# Editing a minibinder against a Campylobacter OB domain protein

The target is a transport-associated OB type 1 domain-containing protein from Campylobacter, possibly just one domain of it.

Target sequence: MIKAVVDNITTFDDVSLVRFSVDEDLSLSMLSLDNVSLKPKDKVKLGFKSSNVSISTNKLENFSIKNEIYCKIIDLQIGEILSVILLRYKDIEFESIITSKSAKRLNLKLNDMVFAYIKSTSIYISEIL

Starting binder, 63 residues: SPRNPELEEKAKEILESSGENLYELAMKGPIAYFDAALRYLKSKGASKEIILAFIYYWLDNRQ

The target site includes a stretch from Gln77 to Val84, whose loop runs through Gly79, acidic Glu80 and hydrophobic Ile81. Strands supply Leu82, Val84, Glu95 and Ile97, while Lys49, Ser50 and Ser51 form a polar segment.

Every structure here is computed, and every gain, loss or tie is likewise an estimate rather than a measurement. Each mutant is made from, and compared with, the best design so far, called the incumbent.

## 1. R62Y

Binder Arg62 lies in the C-terminal tail. Its contacts are unknown, because the starting design cannot be placed reliably on the target.

The edit is expected to enhance affinity, and the mutant becomes the incumbent. Tyr62 rests against target Ser50, Val84, Glu95 and Ile97 and hydrogen-bonds to Glu95. Tyrosine probably suits this mixed patch because its ring covers nonpolar surface while its hydroxyl can engage a carboxylate.

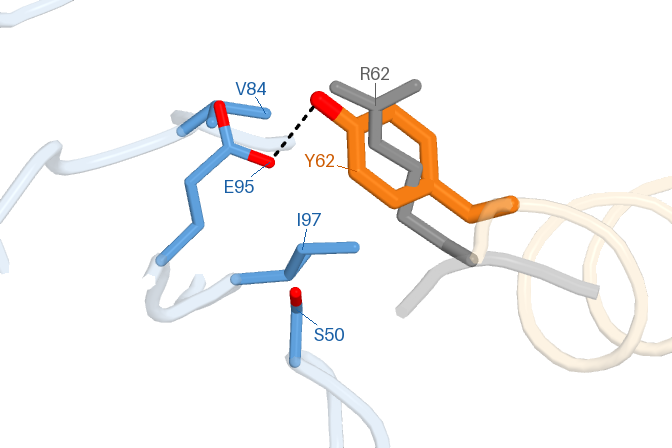
R62Y, with the old side chain in gray, the new one in orange, and target Ser50, Val84, Glu95 and Ile97 in blue. Each close-up shows one of several predicted models, with close polar atoms joined by dashes; the text goes by what most predictions agree on, which may be fewer bonds.

## 2. P30T, D35E and D60P

In binder helix 3, Pro30 grazes target Gln77, and Asp35 hydrogen-bonds to the backbone of target Glu80. In helix 4, Asp60 makes a salt bridge and a backbone hydrogen bond with target Lys49.

The calculation strongly disfavors this mutant, so it is dropped. No dependable binding geometry remains. Proline may distort helix 4, or glutamate may overreach the Glu80 backbone, but the effects cannot be separated.

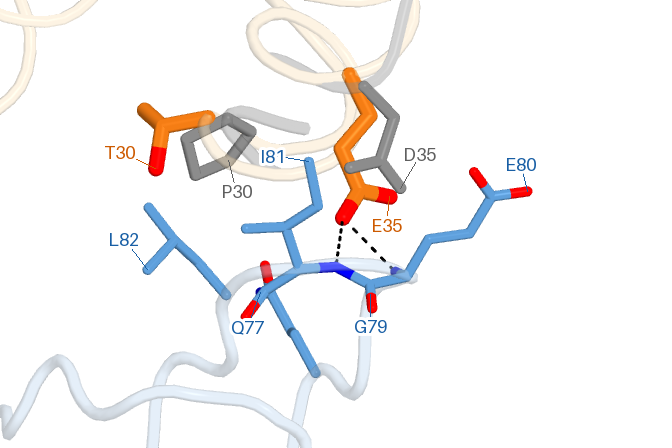
D35E and P30T beside target Gln77, Gly79, Glu80, Ile81 and Leu82.

## 3. Q63P

The binder's terminal Gln63 only brushes target Lys49, Ser50 and Tyr124.

With proline, the modelled interaction gets stronger, and the edit stays. The Pro63 backbone hydrogen-bonds to target Ser50, and the Tyr62 backbone gains a bond to target Lys49, although binder Asp60 loses its salt bridge. Proline's restricted backbone may hold the tail in a suitable shape.

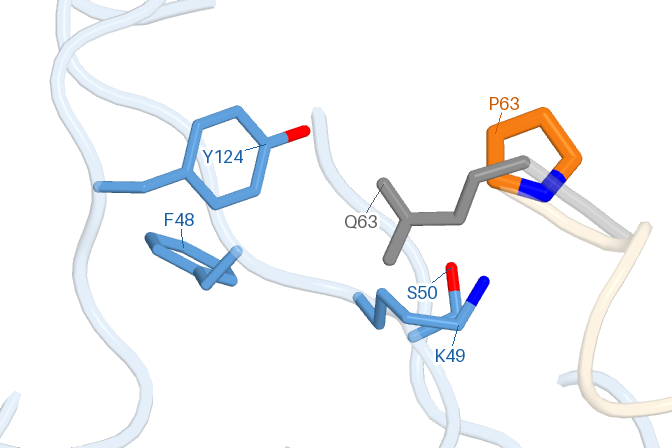
Q63P with target Phe48, Lys49, Ser50 and Tyr124.

## 4. Y62R

This edit returns arginine to binder position 62, where tyrosine contacts target Ser50, Val84, Glu95 and Ile97.

Predicted affinity falls, and Tyr62 is retained. The mutant has no trustworthy placement, suggesting that Pro63 cannot anchor the tail here without the neighboring ring.

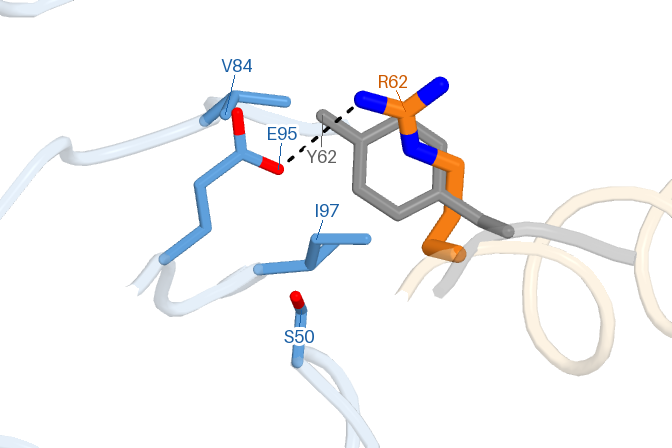
Y62R among target Ser50, Val84, Glu95 and Ile97.

## 5. N61M

Asn61, in binder helix 4, makes no consistent contact with the target.

The modelled interaction is essentially unchanged, and the incumbent stands. Met61 finds no steady partner either, which probably explains the tie.

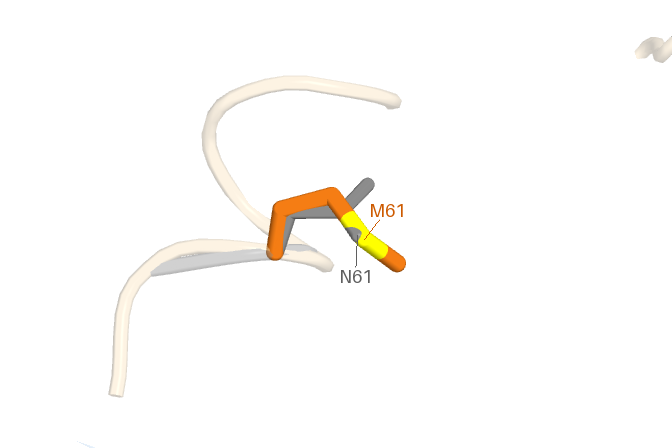
N61M, with no target residue near enough to draw.

## 6. D35H and L59Q

Binder Asp35 lies against target Gly79 and Glu80, bonding to the latter's backbone. Leu59, in helix 4, touches target Leu82 and Ile97.

Together the edits are expected to reduce affinity sharply, and neither is kept. The binder no longer has a clear position. Histidine may fit the loop poorly, and glutamine brings a polar group to a hydrophobic contact, so either could be responsible.

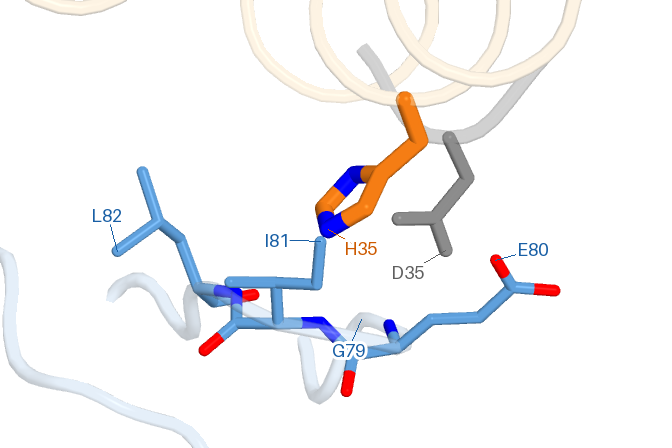
D35H near target Gly79, Glu80, Ile81 and Leu82.

## 7. D35S

Here binder Asp35 changes alone. Its hydrogen bond to the target backbone holds it close to Glu80, another negative charge.

The modelled interaction gets much weaker, so Asp35 remains. Serine removes the apparent repulsion, yet leaves no reliable complex. Aspartate's particular reach and hydrogen-bonding geometry seem to outweigh the charge penalty, which would also fit the glutamate and histidine mutants.

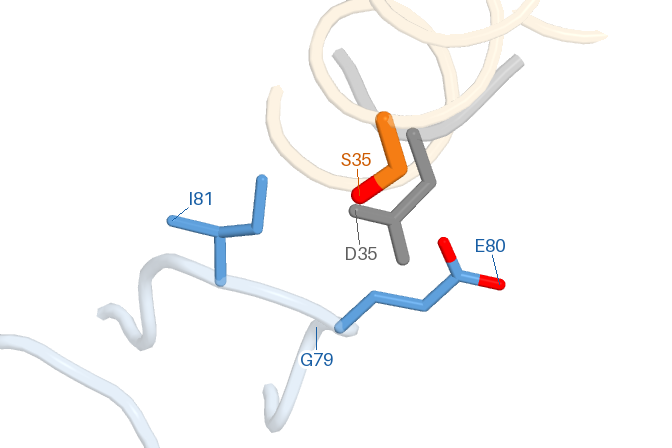
D35S next to target Gly79, Glu80 and Ile81.

## 8. I31L

Ile31, in binder helix 3, sits against target Gln77, Leu82, Ser83 and Val84.

Leucine is favored by the calculation and carried forward. It contacts target Gln77, Gly79 and Leu82, while binder Arg39 reaches target Glu80 and binder Pro30 leaves Gln77. Moving the side chain's branch outward may let the helix settle better against the loop.

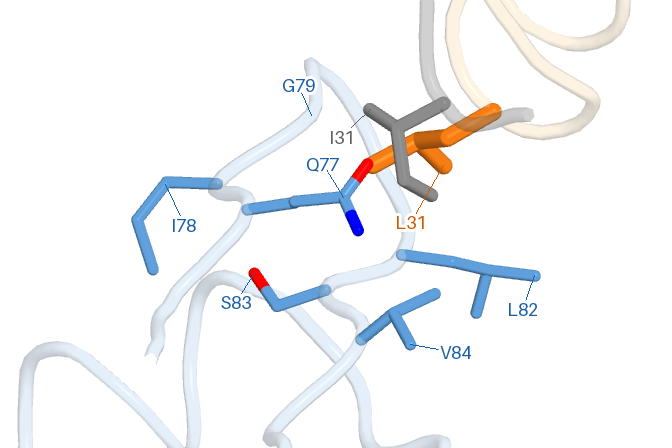
I31L with target Gln77, Gly79, Leu82, Ser83 and Val84.

## 9. L31M

Methionine replaces binder Leu31 at its contact with target Gln77, Gly79 and Leu82.

The edit is expected to reduce affinity and is discarded. Met31 trades Gly79 for target Val84, and binder Asp35 stops nestling against target Glu80. Since isoleucine, leucine and methionine are all hydrophobic, shape is the likely deciding factor.

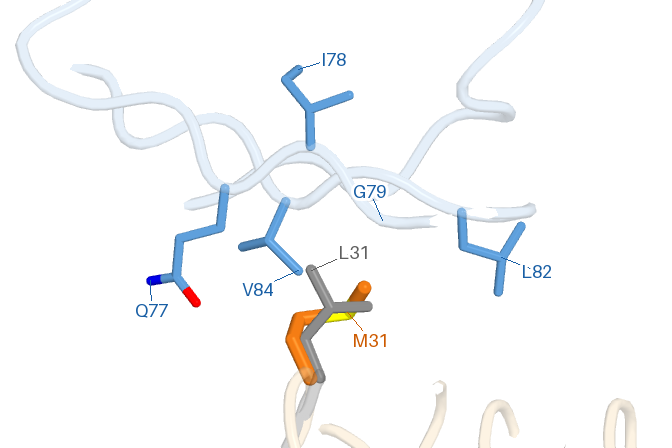
L31M beside target Gln77, Gly79, Leu82 and Val84.

## 10. L38V and N61M

Leu38, in binder helix 3, leans on target Ile81, while binder Asn61 now skims target Lys49.

The calculation favors the pair, and both enter the incumbent. Val38 keeps the Ile81 contact, binder Phe34 also reaches Ile81, and Met61 stays marginal. Because N61M alone is neutral in an earlier background, valine is the likelier contributor, perhaps by making room around Ile81.

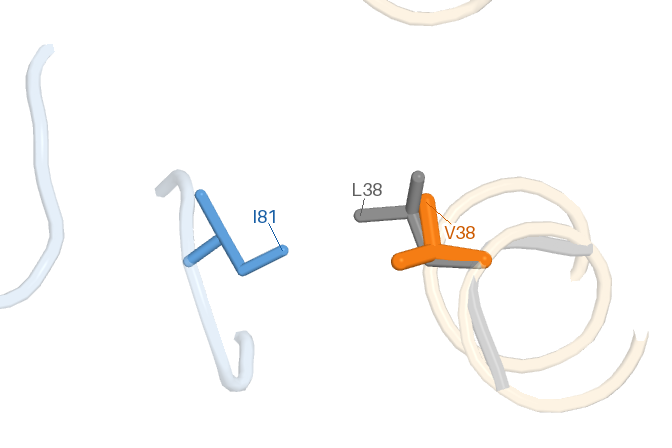
L38V and target Ile81.

## 11. F34L, Y62R and P63Q

Phe34, in binder helix 3, covers target Ile81 and Leu82. In the tail, Tyr62 occupies the patch around target Val84 and Ile97, and Pro63 bonds to target Ser50.

The modelled interaction weakens, leaving the incumbent in place. Leu34 keeps only Leu82, Arg62 forms a salt bridge with target Glu95, and Gln63 bonds to target Ser51. Binder Ile55 picks up Ile81, but Trp58 loses Ile97 and Asp60 loses its bond to target Lys49. The new polar contacts may not repay the lost packing.

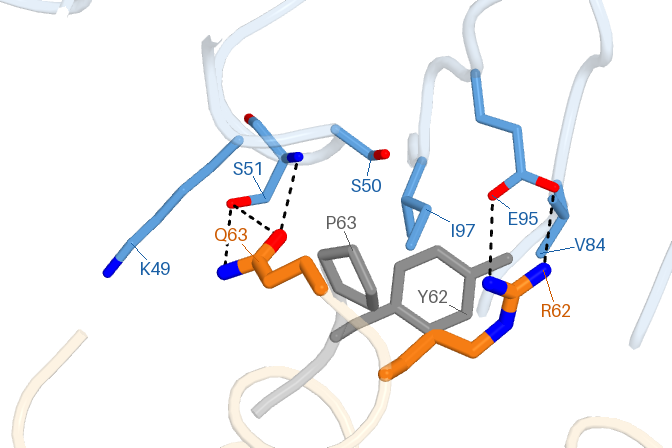
Y62R and P63Q with target Lys49, Ser50, Ser51, Val84, Glu95 and Ile97.

## 12. E24K

This edit reverses the charge of Glu24 in binder helix 2, which has no lasting target contact.

Predicted affinity hardly moves, and the edit is not adopted. Lys24 also lacks a partner, so charge here appears to matter little.

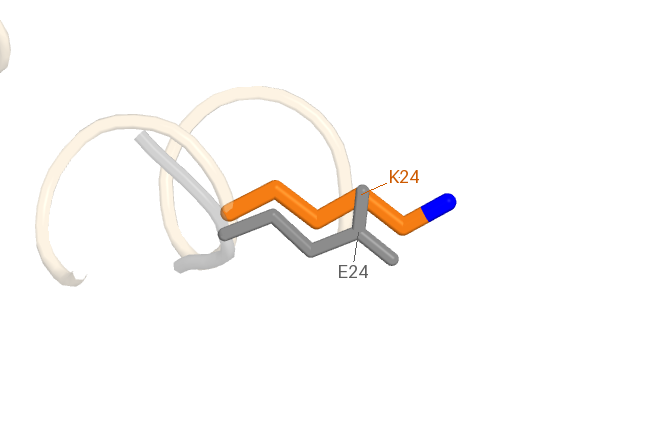
E24K, with no target residue within drawing range.

## 13. D35Y and Y62F

Binder Asp35 hydrogen-bonds to the target's Glu80 backbone, and binder Tyr62 to target Glu95.

This mutant is heavily disfavored by the calculation and set aside. No convincing bound arrangement emerges. Tyrosine may crowd the loop, while phenylalanine lacks the hydroxyl available to Glu95. Losing Asp35 could suffice, so the hydroxyl's value remains unresolved.

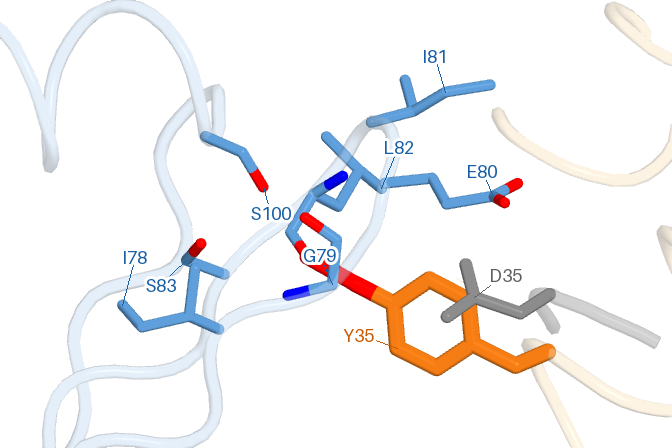
D35Y with target Ile78 through Ser83, and Ser100.

## 14. Y62R and P63Q

The binder's tail reverts to its starting sequence, replacing the ring on target Val84 and Ile97 and the proline bonded to target Ser50.

A large loss of affinity is predicted, and the incumbent holds. Arg62 pairs with target Glu95 and touches Ile97, but leaves Val84. Gln63 bonds to target Ser50 and Tyr124. Elsewhere, binder Asp60 regains its salt bridge, and Leu31 slips from target Leu82 to Val84. Salt bridges again seem a poor substitute for the tail's fit. Mutant 11 differs only by F34L and suffers less, hinting that Leu34 helps in this background.

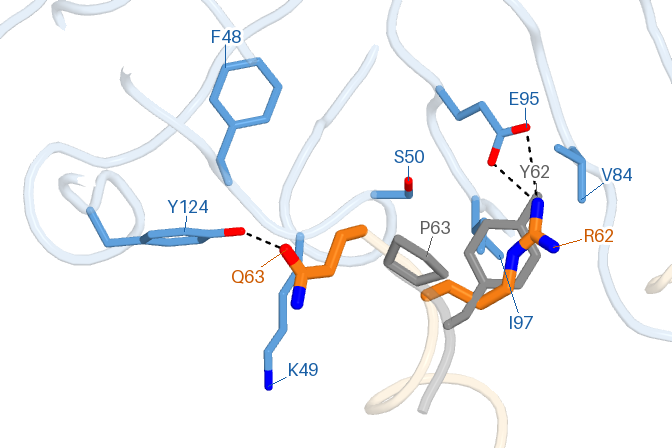
Y62R and P63Q near target Lys49, Ser50, Val84, Glu95, Ile97 and Tyr124.

## 15. E13K, F34L and L59V

Glu13, in binder helix 1, has no regular target partner. Binder Phe34 contacts target Ile81 and Leu82, while Leu59 meets target Leu82 and Ile97 and bonds through its backbone to Lys49.

The combination is expected to enhance affinity, and all three edits are kept. Lys13 remains unengaged, Leu34 retains Leu82, and Val59 only grazes the target. Binder Ile55 gains target Ile81, as in the other F34L mutant. Smaller side chains may let the helices repack, though no edit can take sole credit.

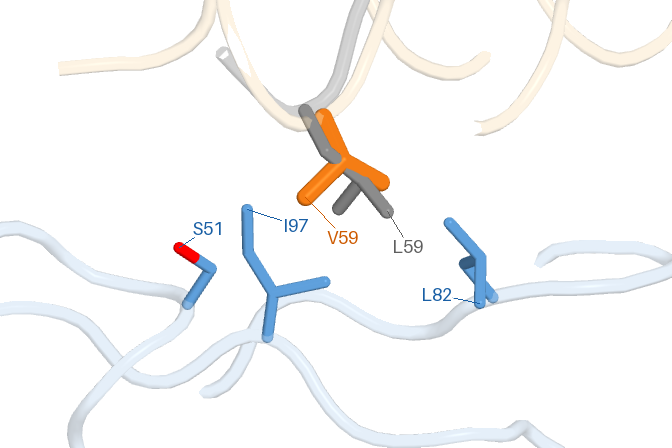
L59V beside target Ser51, Leu82 and Ile97.

## 16. P2R and L25A

Neither Pro2, in the binder's N-terminal loop, nor Leu25, in helix 2, consistently touches the target.

The modelled interaction gets stronger, and this mutant takes over. Arg2 and Ala25 also lack steady contacts, so the interface does not explain the gain.

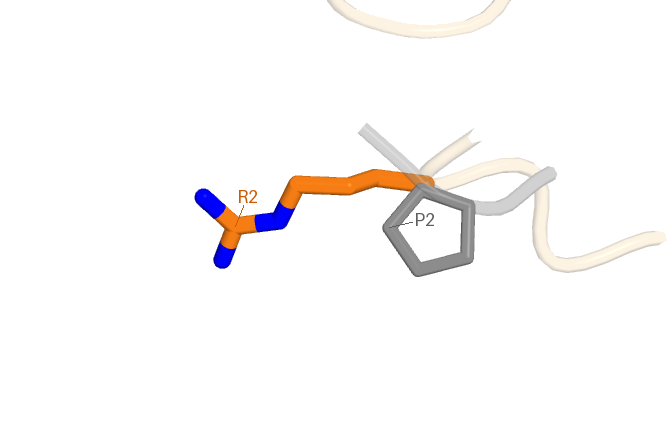
P2R, with no target residue close enough to show.

## What this target wants from a binder

Mutant 16 is the best design overall, with a confidently modelled interface and a predicted interaction far stronger than at the start. It carries P2R, E13K, L25A, I31L, F34L, L38V, L59V, N61M, R62Y and Q63P.

Final sequence: SRRNPELEEKAKKILESSGENLYEAAMKGPLAYLDAAVRYLKSKGASKEIILAFIYYWVDMYP

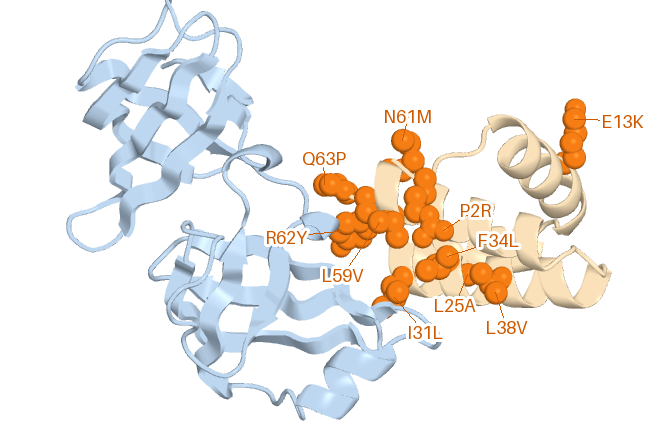
The final complex, with the target pale blue, the binder pale orange, and side chains that differ from the start as orange spheres.

The predictions favor a hydrophobic center with precisely placed polar anchors. Binder Leu31, Leu34 and Trp58 gather on target Leu82, while Val38 and Ile55 cover target Ile81. Leucine is preferred to isoleucine or methionine at binder position 31. Smaller aliphatic residues at 34, 38 and 59 are favored too, though only tested alongside other edits.

At the target's Glu80, the favored design has Asp35 bonding to the backbone and Arg39 forming a salt bridge. In its tail, Tyr62 covers target Val84 and Ile97 and bonds to Glu95, while the backbones of Asp60, Tyr62 and Pro63 engage the target's Lys49–Ser50 segment.

The calculations argue against replacing Asp35 merely because a like charge is nearby, and against trading Tyr62's packing for an arginine salt bridge.